# Designing a minibinder against a DinB-like protein

The target is a DinB-like domain-containing protein from an unclassified Paenibacillus. The site is a mostly helical surface with a stretch of strand along one edge, where small and hydrophobic side chains lie among several arginines. The binder is a helical miniprotein of 75 residues.

Target sequence: MMQSLTEETGDRKYSPGKWSIKEVLGHVADTERIMAYRMLCIARGDRTPLPGYDENEYMAGASFAASGLSDILKDYSAVRCSTLTLLRGIMEEAWLRTGTANNGLISARALAAIIAGHERHHIHIIQERYLSIV

Starting binder: MSDEDYKEILRILYVKNPKLIKKLAKEDYKQFKKSFPGENDSWFVEFLLELYGADSDIKPNMTAEEFKKWLESDD

Predicted structure:
Amino acid sequence: MMQSLTEETGDRKYSPGKWSIKEVLGHVADTERIMAYRMLCIARGDRTPLPGYDENEYMAGASFAASGLSDILKDYSAVRCSTLTLLRGIMEEAWLRTGTANNGLISARALAAIIAGHERHHIHIIQERYLSIV
Amino acid sequence: MSDEDYKEILRILYVKNPKLIKKLAKEDYKQFKKSFPGENDSWFVEFLLELYGADSDIKPNMTAEEFKKWLESDD
């Protein structure tokens, strides 16, 4: 799917006021970095409370619309590679460790699930609403 | 993410223990709701069903709607 995207398609929005494909992909990469950082800390036994974040503030502070699609996809791939190598190194007992993020109890395991499910969700939206792949 | 990357994440997170599956499924859902308050949760419920549903005693043929109701219950 991502290999078939072009710079023109990357600027596509399915509705006024919605993010472009580039912005969605950037959001997924931003979210993965944050969730992977939380996952790292918690899996390592660091119980320091971790802050929440506001995805709209991150989008407003980002320049995804001004970025090339190829650069966004490069970053997206690099983030995923980092996530996978982190995942592979987490031992079974570490997955069950918990910490506090956004004032809520969360495990390293739940963060990995969120990373995978969140991307799957946004990829499905891109395919269904932006690209109309039937 | 490639299908291979996704499958690797599922494999790493895979659990065989039915009692542990029940605990983890409900905890994962509660933690998601806390981290993403007000967000549509259907995609996460579907992911959890894929991750946990095959080898649990939570009824492997459960729909996503039935699974969500179970996730929200105290049983």
């Amino acid at each position: 799917m991502m290999q078939s995207l072009t710079e023109e398609t990357g600027d596509r929005k399915y509705s006024p006021g919605k993010w472009s494909i580039k912005e969605v992909l950037g959001h997924v990469a931003d979210t993965e970095r944050i969730m992977a950082y939380r996952m790292l800390c918690i899996a390592r036994g660091d119980r320091t409370p971790l802050p929440g974040y506001d995805e709209n503030e991150y989008m407003a502070g980002a320049s995804f619309a001004a970025s090339g699609l190829s650069d966004i996809l490069k970053d997206y791939s690099a983030v995923r590679c980092s996530t996978l190598t982190l995942l592979r190194g987490i031992m079974e007992e570490a997955w069950l460790r918990t910490g506090t993020a956004n004032n809520g109890l969360i495990s390293a395991r739940a963060l990995a699930a969120i990373i995978a499910g969140h991307e799957r969700h946004h990829i499905h939206i891109i395919q269904e609403r932006y690209l109309s792949i039937v | 993410m490639s299908d291979e990357d996704y499958k690797e994440i599922l494999r790493i997170l895979y659990v065989k223990n039915p009692k542990l599956i029940k605990k983890l499924a409900k905890e994962d859902y509660k933690q998601f709701k806390k981290s993403f308050p007000g967000e549509n949760d259907s995609w996460f419920v579907e992911f959890l069903l894929e991750l946990y549903g095959a080898d649990s005693d939570i009824k492997p043929n459960m729909t996503a709607e039935e699974f969500k109701k179970w996730l929200e219950s105290d049983d």

All structures and binding outcomes here are computational predictions, and none has been measured. Each round makes its substitutions in the best design so far and is compared with that design.

## Helix 1 and its neighbours across the site

Round 1 tries Y6Q/S35D/E50Q, and the design is expected to be a much weaker binder. Beforehand, the binder's Tyr6 in helix 1 rests against target Ala116 and Arg120, Ser35 in helix 2 grazes target Asn102 and Ile106, and Glu50 in helix 3 has no lasting partner. The variant cannot be placed reliably on the target, so the loss of the tyrosine ring is only a possible cause.

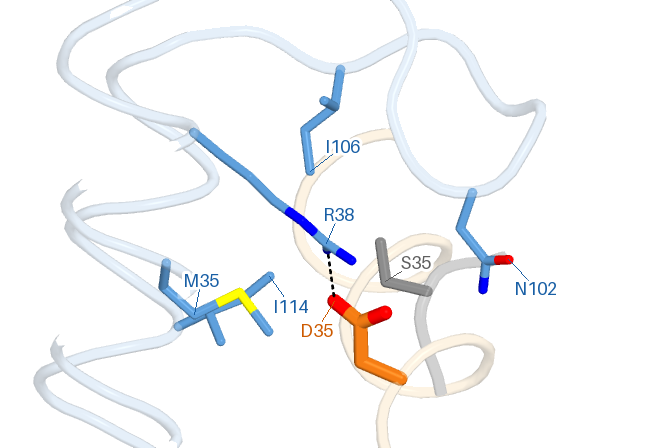
S35D near target Asn102 and Ile106, with the old side chain in gray, the new one in orange and target residues in blue. Each close-up shows one of several predicted models, with close polar atoms joined by dashes; the discussion ignores those that don't recur across predictions.

In round 2, Y6L/F32M/E50R underperforms in silico. Leu6 keeps target Arg120 but loses Ala116, while Met32 in helix 2 makes fuller contact with target Ile114 than phenylalanine does. Arg50 brings a positive charge close to target Arg120, and repulsion there may add to the cost of the smaller residue at position 6.

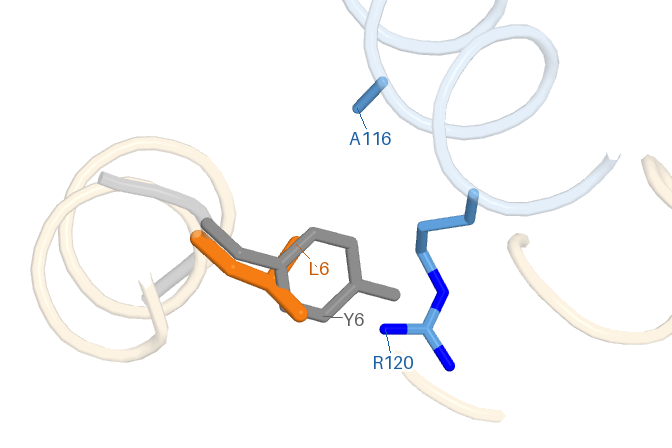
Y6L beside target Ala116 and Arg120.

Round 3, W43P/P60K/D75N, leaves predicted binding about the same and is not kept. Trp43 in helix 3 covers target Gly117, His118 and His121, whereas proline meets His121 and His124. A new backbone hydrogen bond from the binder's Asn40 to target His121 may help compensate. Loop positions 60 and 75 stay out of the interface.

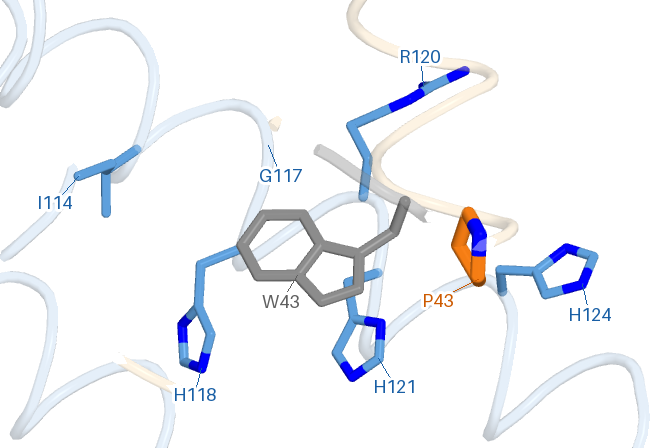
W43P near target Gly117, His118, His121 and His124.

With Y6F/Q31E/E65K, round 4 is expected to give a weaker binder. Phe6 holds target Arg120 but not Ala116. Gln31 in helix 2 hydrogen-bonds to the side chain and backbone of target Ser107 and leans on Leu105, Ile106 and Ala110; glutamate retains only Ile106. Unlike an amide, a carboxylate cannot donate a hydrogen bond, which may matter here. Position 65 in helix 4 has no partner either way.

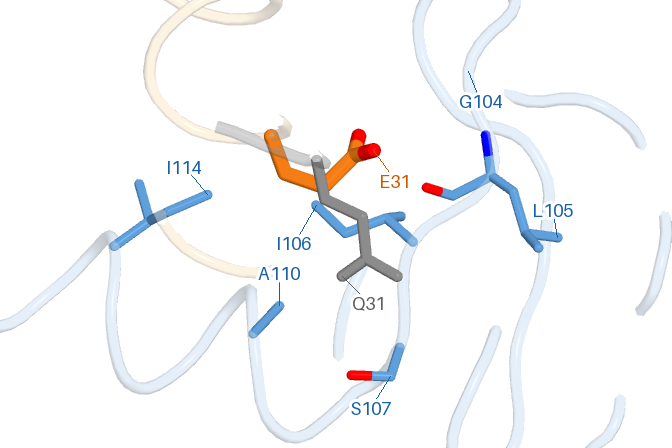
Q31E beside target Leu105, Ile106, Ser107 and Ala110.

## The margins and the hydrophobic centre

Round 5 makes the substitution L20E, which outperforms in silico and is carried forward. Neither leucine nor glutamate at this helix 2 position touches the target consistently, so the contacts do not explain the gain. A charged residue may simply suit a position outside the interface.

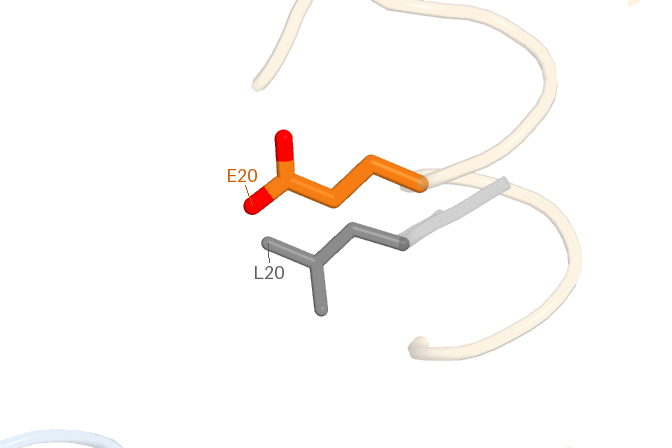
L20E, with no target residue close enough to be drawn.

F36W/W43A/L51R, in round 6, is expected to be a far weaker binder. In the best design so far, loop residue Phe36 sits on target Met35 and Ile114, Trp43 spans target Ile114, Gly117, His118 and His121, and Leu51 in helix 3 brushes target Arg109. No dependable binding arrangement emerges for the variant. Enlarging one aromatic residue while removing another may spoil their shared fit around target Ile114.

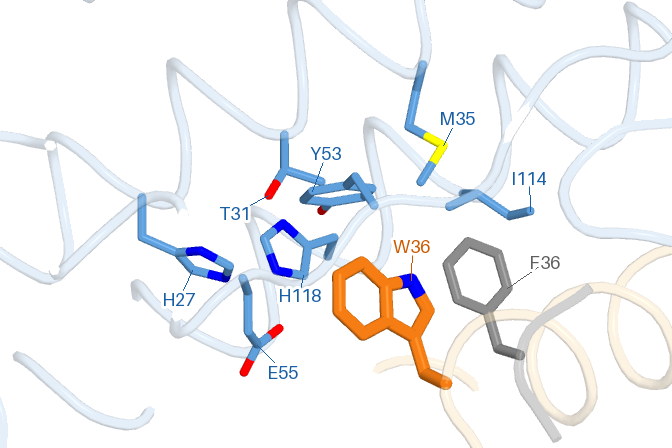
F36W near target Met35, Ile114 and His118.

Round 7 brings D5N/L13N/L51Y and underperforms badly in silico. Leu13 in helix 1 lies against target Arg109, Ala112 and Ala113, with a backbone hydrogen bond to Arg109; the polar asparagine loses all of this. Asn5, in the same helix, has only a faint hold on target Leu84, where aspartate fits closely. Tyr51 gains a hydrogen bond to target Arg120, evidently too little to compensate.

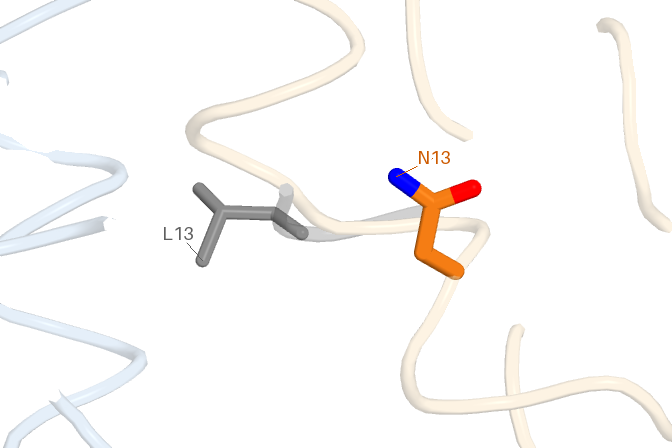
L13N, with the old binder laid onto the new pose and no target residue close enough to be drawn.

For Y6W/F44L/Y52R in round 8, predicted binding is much weaker. Trp6 preserves the contacts with target Ala116 and Arg120. In helix 3, however, Leu44 keeps target Ala113 without reaching Ile114 as phenylalanine does, and Arg52 loses the tyrosine's hydrogen bond to target Arg109. The binder also shifts, suggesting that these helix 3 rings help to seat it.

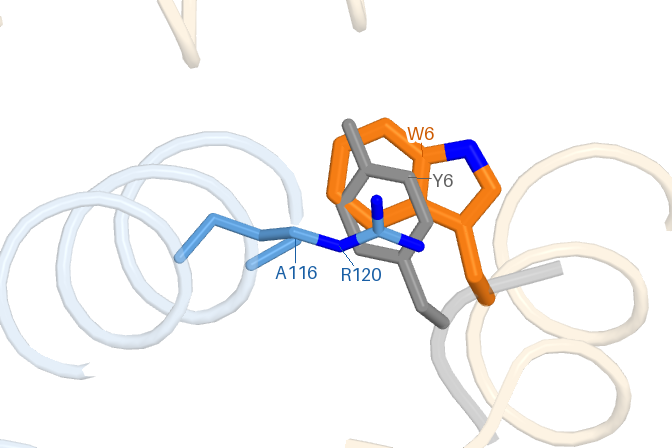
Y6W beside target Ala116 and Arg120.

Round 9 tests Y6N/F47L/L51F, and a weaker binder is expected. Asn6 gives up target Arg120, keeps Ala116 and forms hydrogen bonds to Arg80 and Glu119. Phe47 in helix 3 covers target Ala113, Ala116 and Gly117, but leucine reaches only Ala113, and Phe51 finds no partner. Such small target residues leave a flat surface that probably suits a broad ring.

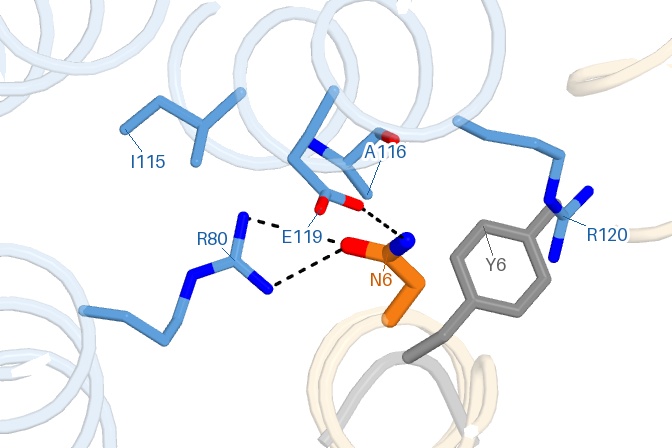
Y6N among target Arg80, Ala116, Glu119 and Arg120.

## The strand edge and the surrounding helices

In round 10, N17D/I21A/K34E is expected to be a stronger binder, and it becomes the best design so far. Lys34 in helix 2 only skims target Asn102 and Gly104, whereas glutamate hydrogen-bonds to the backbone of target Leu105. The binder's Ser35 also gains a bond to the backbone of target Ala101. Loop position 17 and helix 2 position 21 have no partners, so the strand bonds are a plausible explanation, though no substitution is isolated.

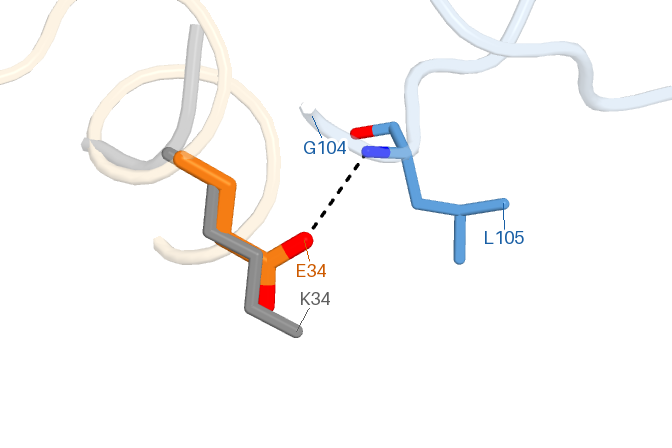
K34E beside target Gly104 and Leu105.

Round 11, K7E/W43S/P60K, underperforms by a wide margin in silico. Of the tryptophan's contacts, Ser43 keeps only target His121, and the binder moves on the surface. Position 7 in helix 1 and position 60 touch nothing consistently before or after. Lost coverage may contribute, but proline is tolerated at position 43 in round 3, so size alone cannot be the explanation.

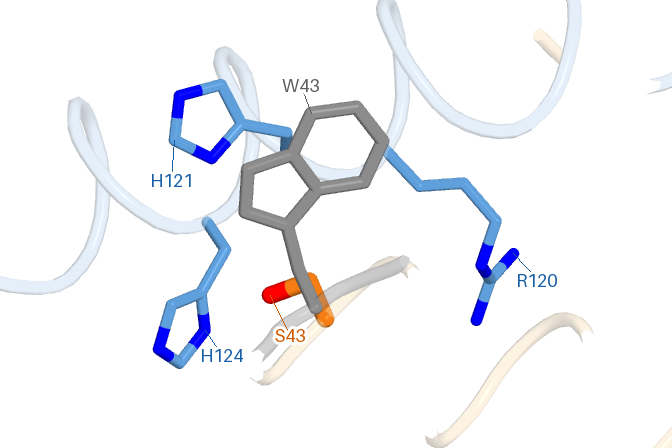
W43S near target Arg120, His121 and His124, with the old binder laid onto the new pose.

Round 12 combines M1F/F32W/F36S and is expected to give a much weaker binder. At the binder's N-terminus, Phe1 trades target Arg80 and Ala116 for Met2, Tyr76 and Ile123, staying against Glu119 without the backbone hydrogen bond. Trp32 still meets target Ile114, but Ser36 abandons both it and target Met35. Both strand bonds gained in round 10 disappear, so the damage may be spread across the site.

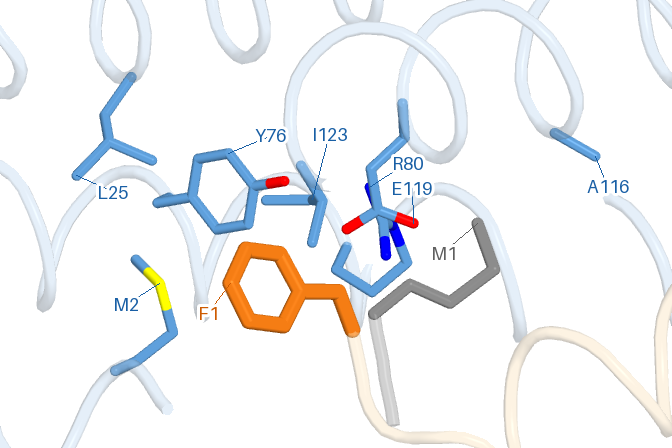
M1F among target Met2, Tyr76, Arg80, Glu119 and Ile123.

## Around target Arg109 and Arg88

L13E, the substitution in round 13, underperforms severely in silico. Glutamate forms a salt bridge with target Arg109 and still touches Ala113, but it loses Trp95, Ala112 and the backbone hydrogen bond. Since nothing else is substituted, the result belongs to position 13. The likely reason is that an ion pair cannot replace leucine's fit in this largely nonpolar niche.

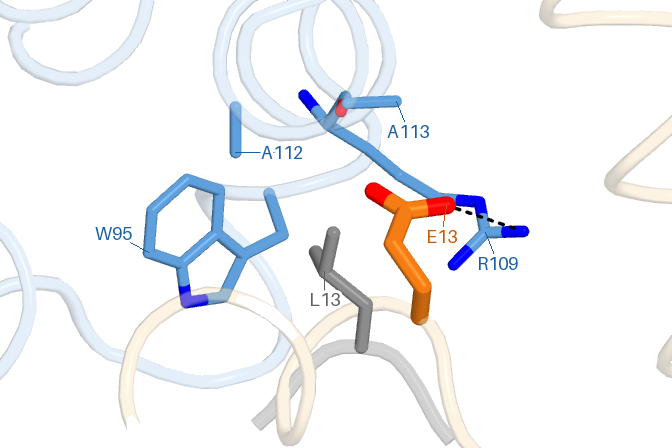
L13E among target Trp95, Arg109, Ala112 and Ala113.

Round 14 introduces D28E/S35T/E39Q, which outperforms in silico and is carried forward. Glu28 in helix 2 keeps the aspartate's salt bridge to target Arg109 and its contact with Ala110. Thr35 exchanges serine's hydrogen bonds to the backbone of target Ala101 and Gly104 for packing against Ala101 and Ile106, while retaining its backbone bond to Asn102. Loop position 39 has no steady partner. Threonine's extra methyl group may improve the fit, but the gain belongs to the combination.

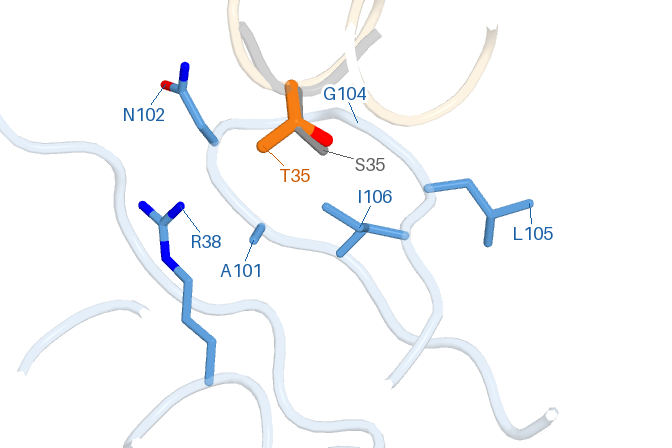
S35T beside target Ala101, Asn102, Gly104 and Ile106.

With E28Y/F36M/W43A in round 15, a far weaker binder is expected. Tyr28 adds packing against target Arg109 and Ala113 but replaces the salt bridge with a hydrogen bond, and the binder's Leu13 and Tyr52 both lose their bonds to Arg109. Met36 retains only target Ile114, and Ala43 only His121. The polar network and the hydrophobic centre seem to suffer together.

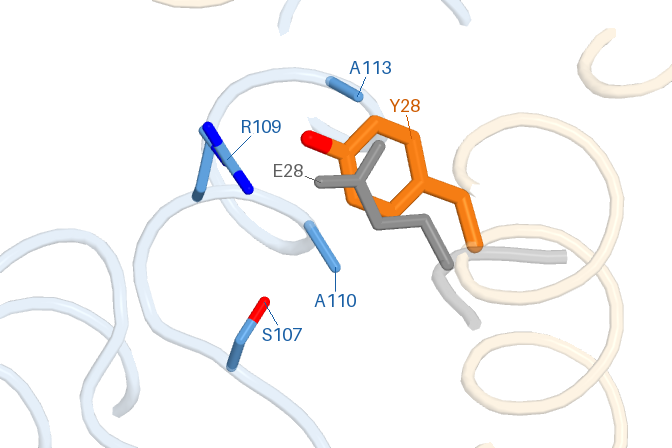
E28Y near target Arg109, Ala110 and Ala113.

Round 16, L13I/E28R/W43Y, underperforms in silico. Ile13 keeps target Ala112 and Ala113 but loses Trp95 and Arg109, suggesting that shape matters as well as hydrophobicity. Arg28 puts a like charge beside target Arg109 in place of the salt bridge. Tyr43 stays on target His121 but leaves Ile114, Gly117 and His118 for His124 and Ile125.

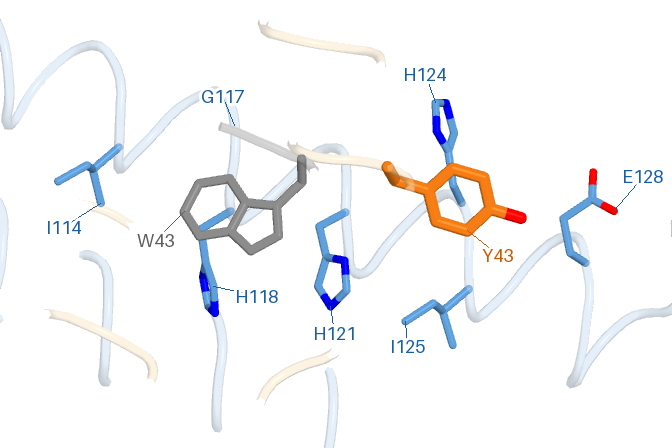
W43Y near target Ile114, His118, His121, His124 and Ile125.

In round 17, E8D performs about equally in silico and is not kept. The shorter acid in helix 1 preserves the salt bridge to target Arg88 while losing the packing against it, and the binder's Asp5 now pairs with that arginine too. Charge appears to matter more than length here.

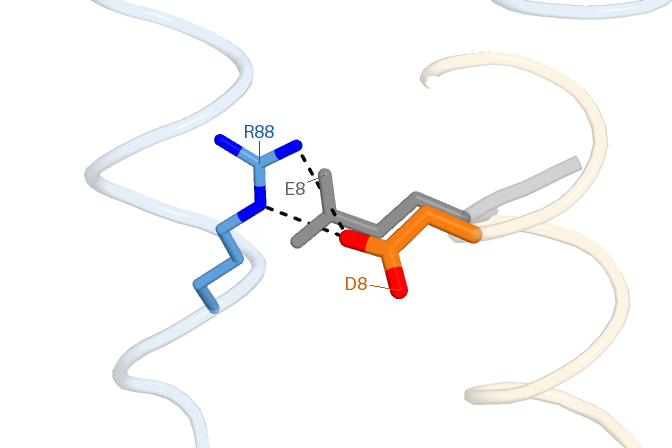
E8D beside target Arg88.

Round 18 makes E20V/E28L/T35W, expected to be a much weaker binder. Trp35 keeps target Ala101 and Ile106 and spreads onto Met35, Arg38, Gly104, Leu111 and Ile114, but drops the bond to Asn102. Leu28 touches target Arg109 and Ala110 with no salt bridge, and Val20, still without a partner, removes the charge added in round 5. Those lost charges may outweigh the wider contact, or the tryptophan itself may fit poorly.

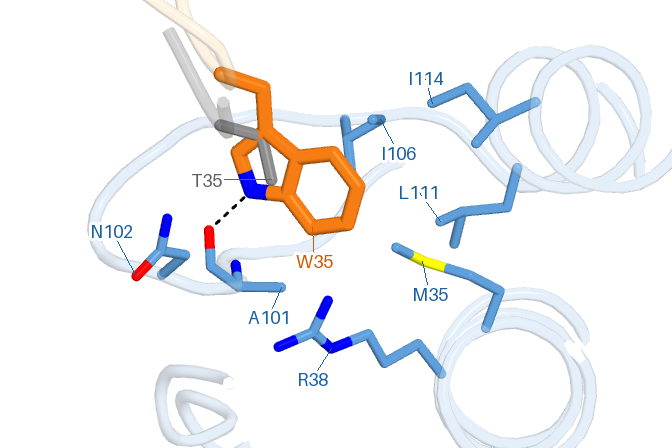
T35W among target Met35, Arg38, Ala101, Ile106, Leu111 and Ile114.

## What the target favors

The best design overall comes from round 14 and carries N17D/L20E/I21A/D28E/K34E/S35T/E39Q. It is expected to be a much stronger binder than the starting design, and its interface is predicted with confidence.

Final binder: MSDEDYKEILRILYVKDPKEAKKLAKEEYKQFKETFPGQNDSWFVEFLLELYGADSDIKPNMTAEEFKKWLESDD

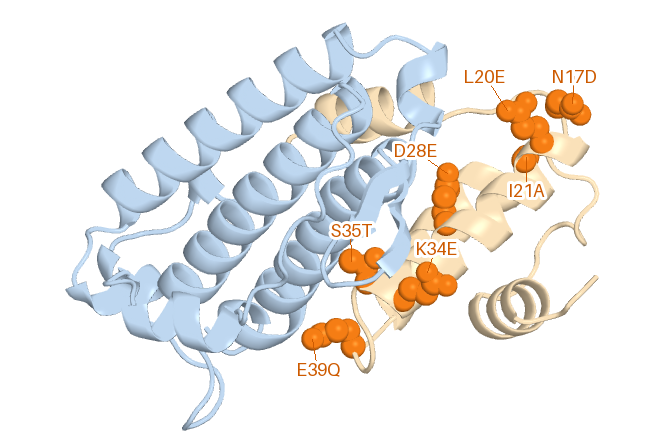
The whole final complex, with the target in pale blue, the binder in pale orange and side chains that differ from the start as orange spheres.

The predictions favor keeping the binder's hydrophobic centre intact. The clearest evidence is for Leu13, against target Trp95, Arg109, Ala112 and Ala113. The binder's Phe36, Trp43, Phe44 and Phe47 cover the target surface from Met35 and Ile114 to His121, and Tyr6 spans target Ala116 and Arg120. Support for these rings comes from combined substitutions, and proline at position 43 is tolerated in one combination.

Around that centre, the predictions favor an acid at binder position 28 and a tyrosine at 52 for target Arg109, and either acid at position 8 for target Arg88. Along the target's strand, they favor the binder's Gln31 and Glu34 as hydrogen-bonding partners and a compact threonine at 35. Outside the interface, glutamate is preferred to leucine at position 20. They argue against a polar residue at 13, positive charges facing target Arg109 or Arg120, and stripping away the central rings. A new salt bridge or a wider contact is no assurance of stronger predicted binding when existing interactions are given up.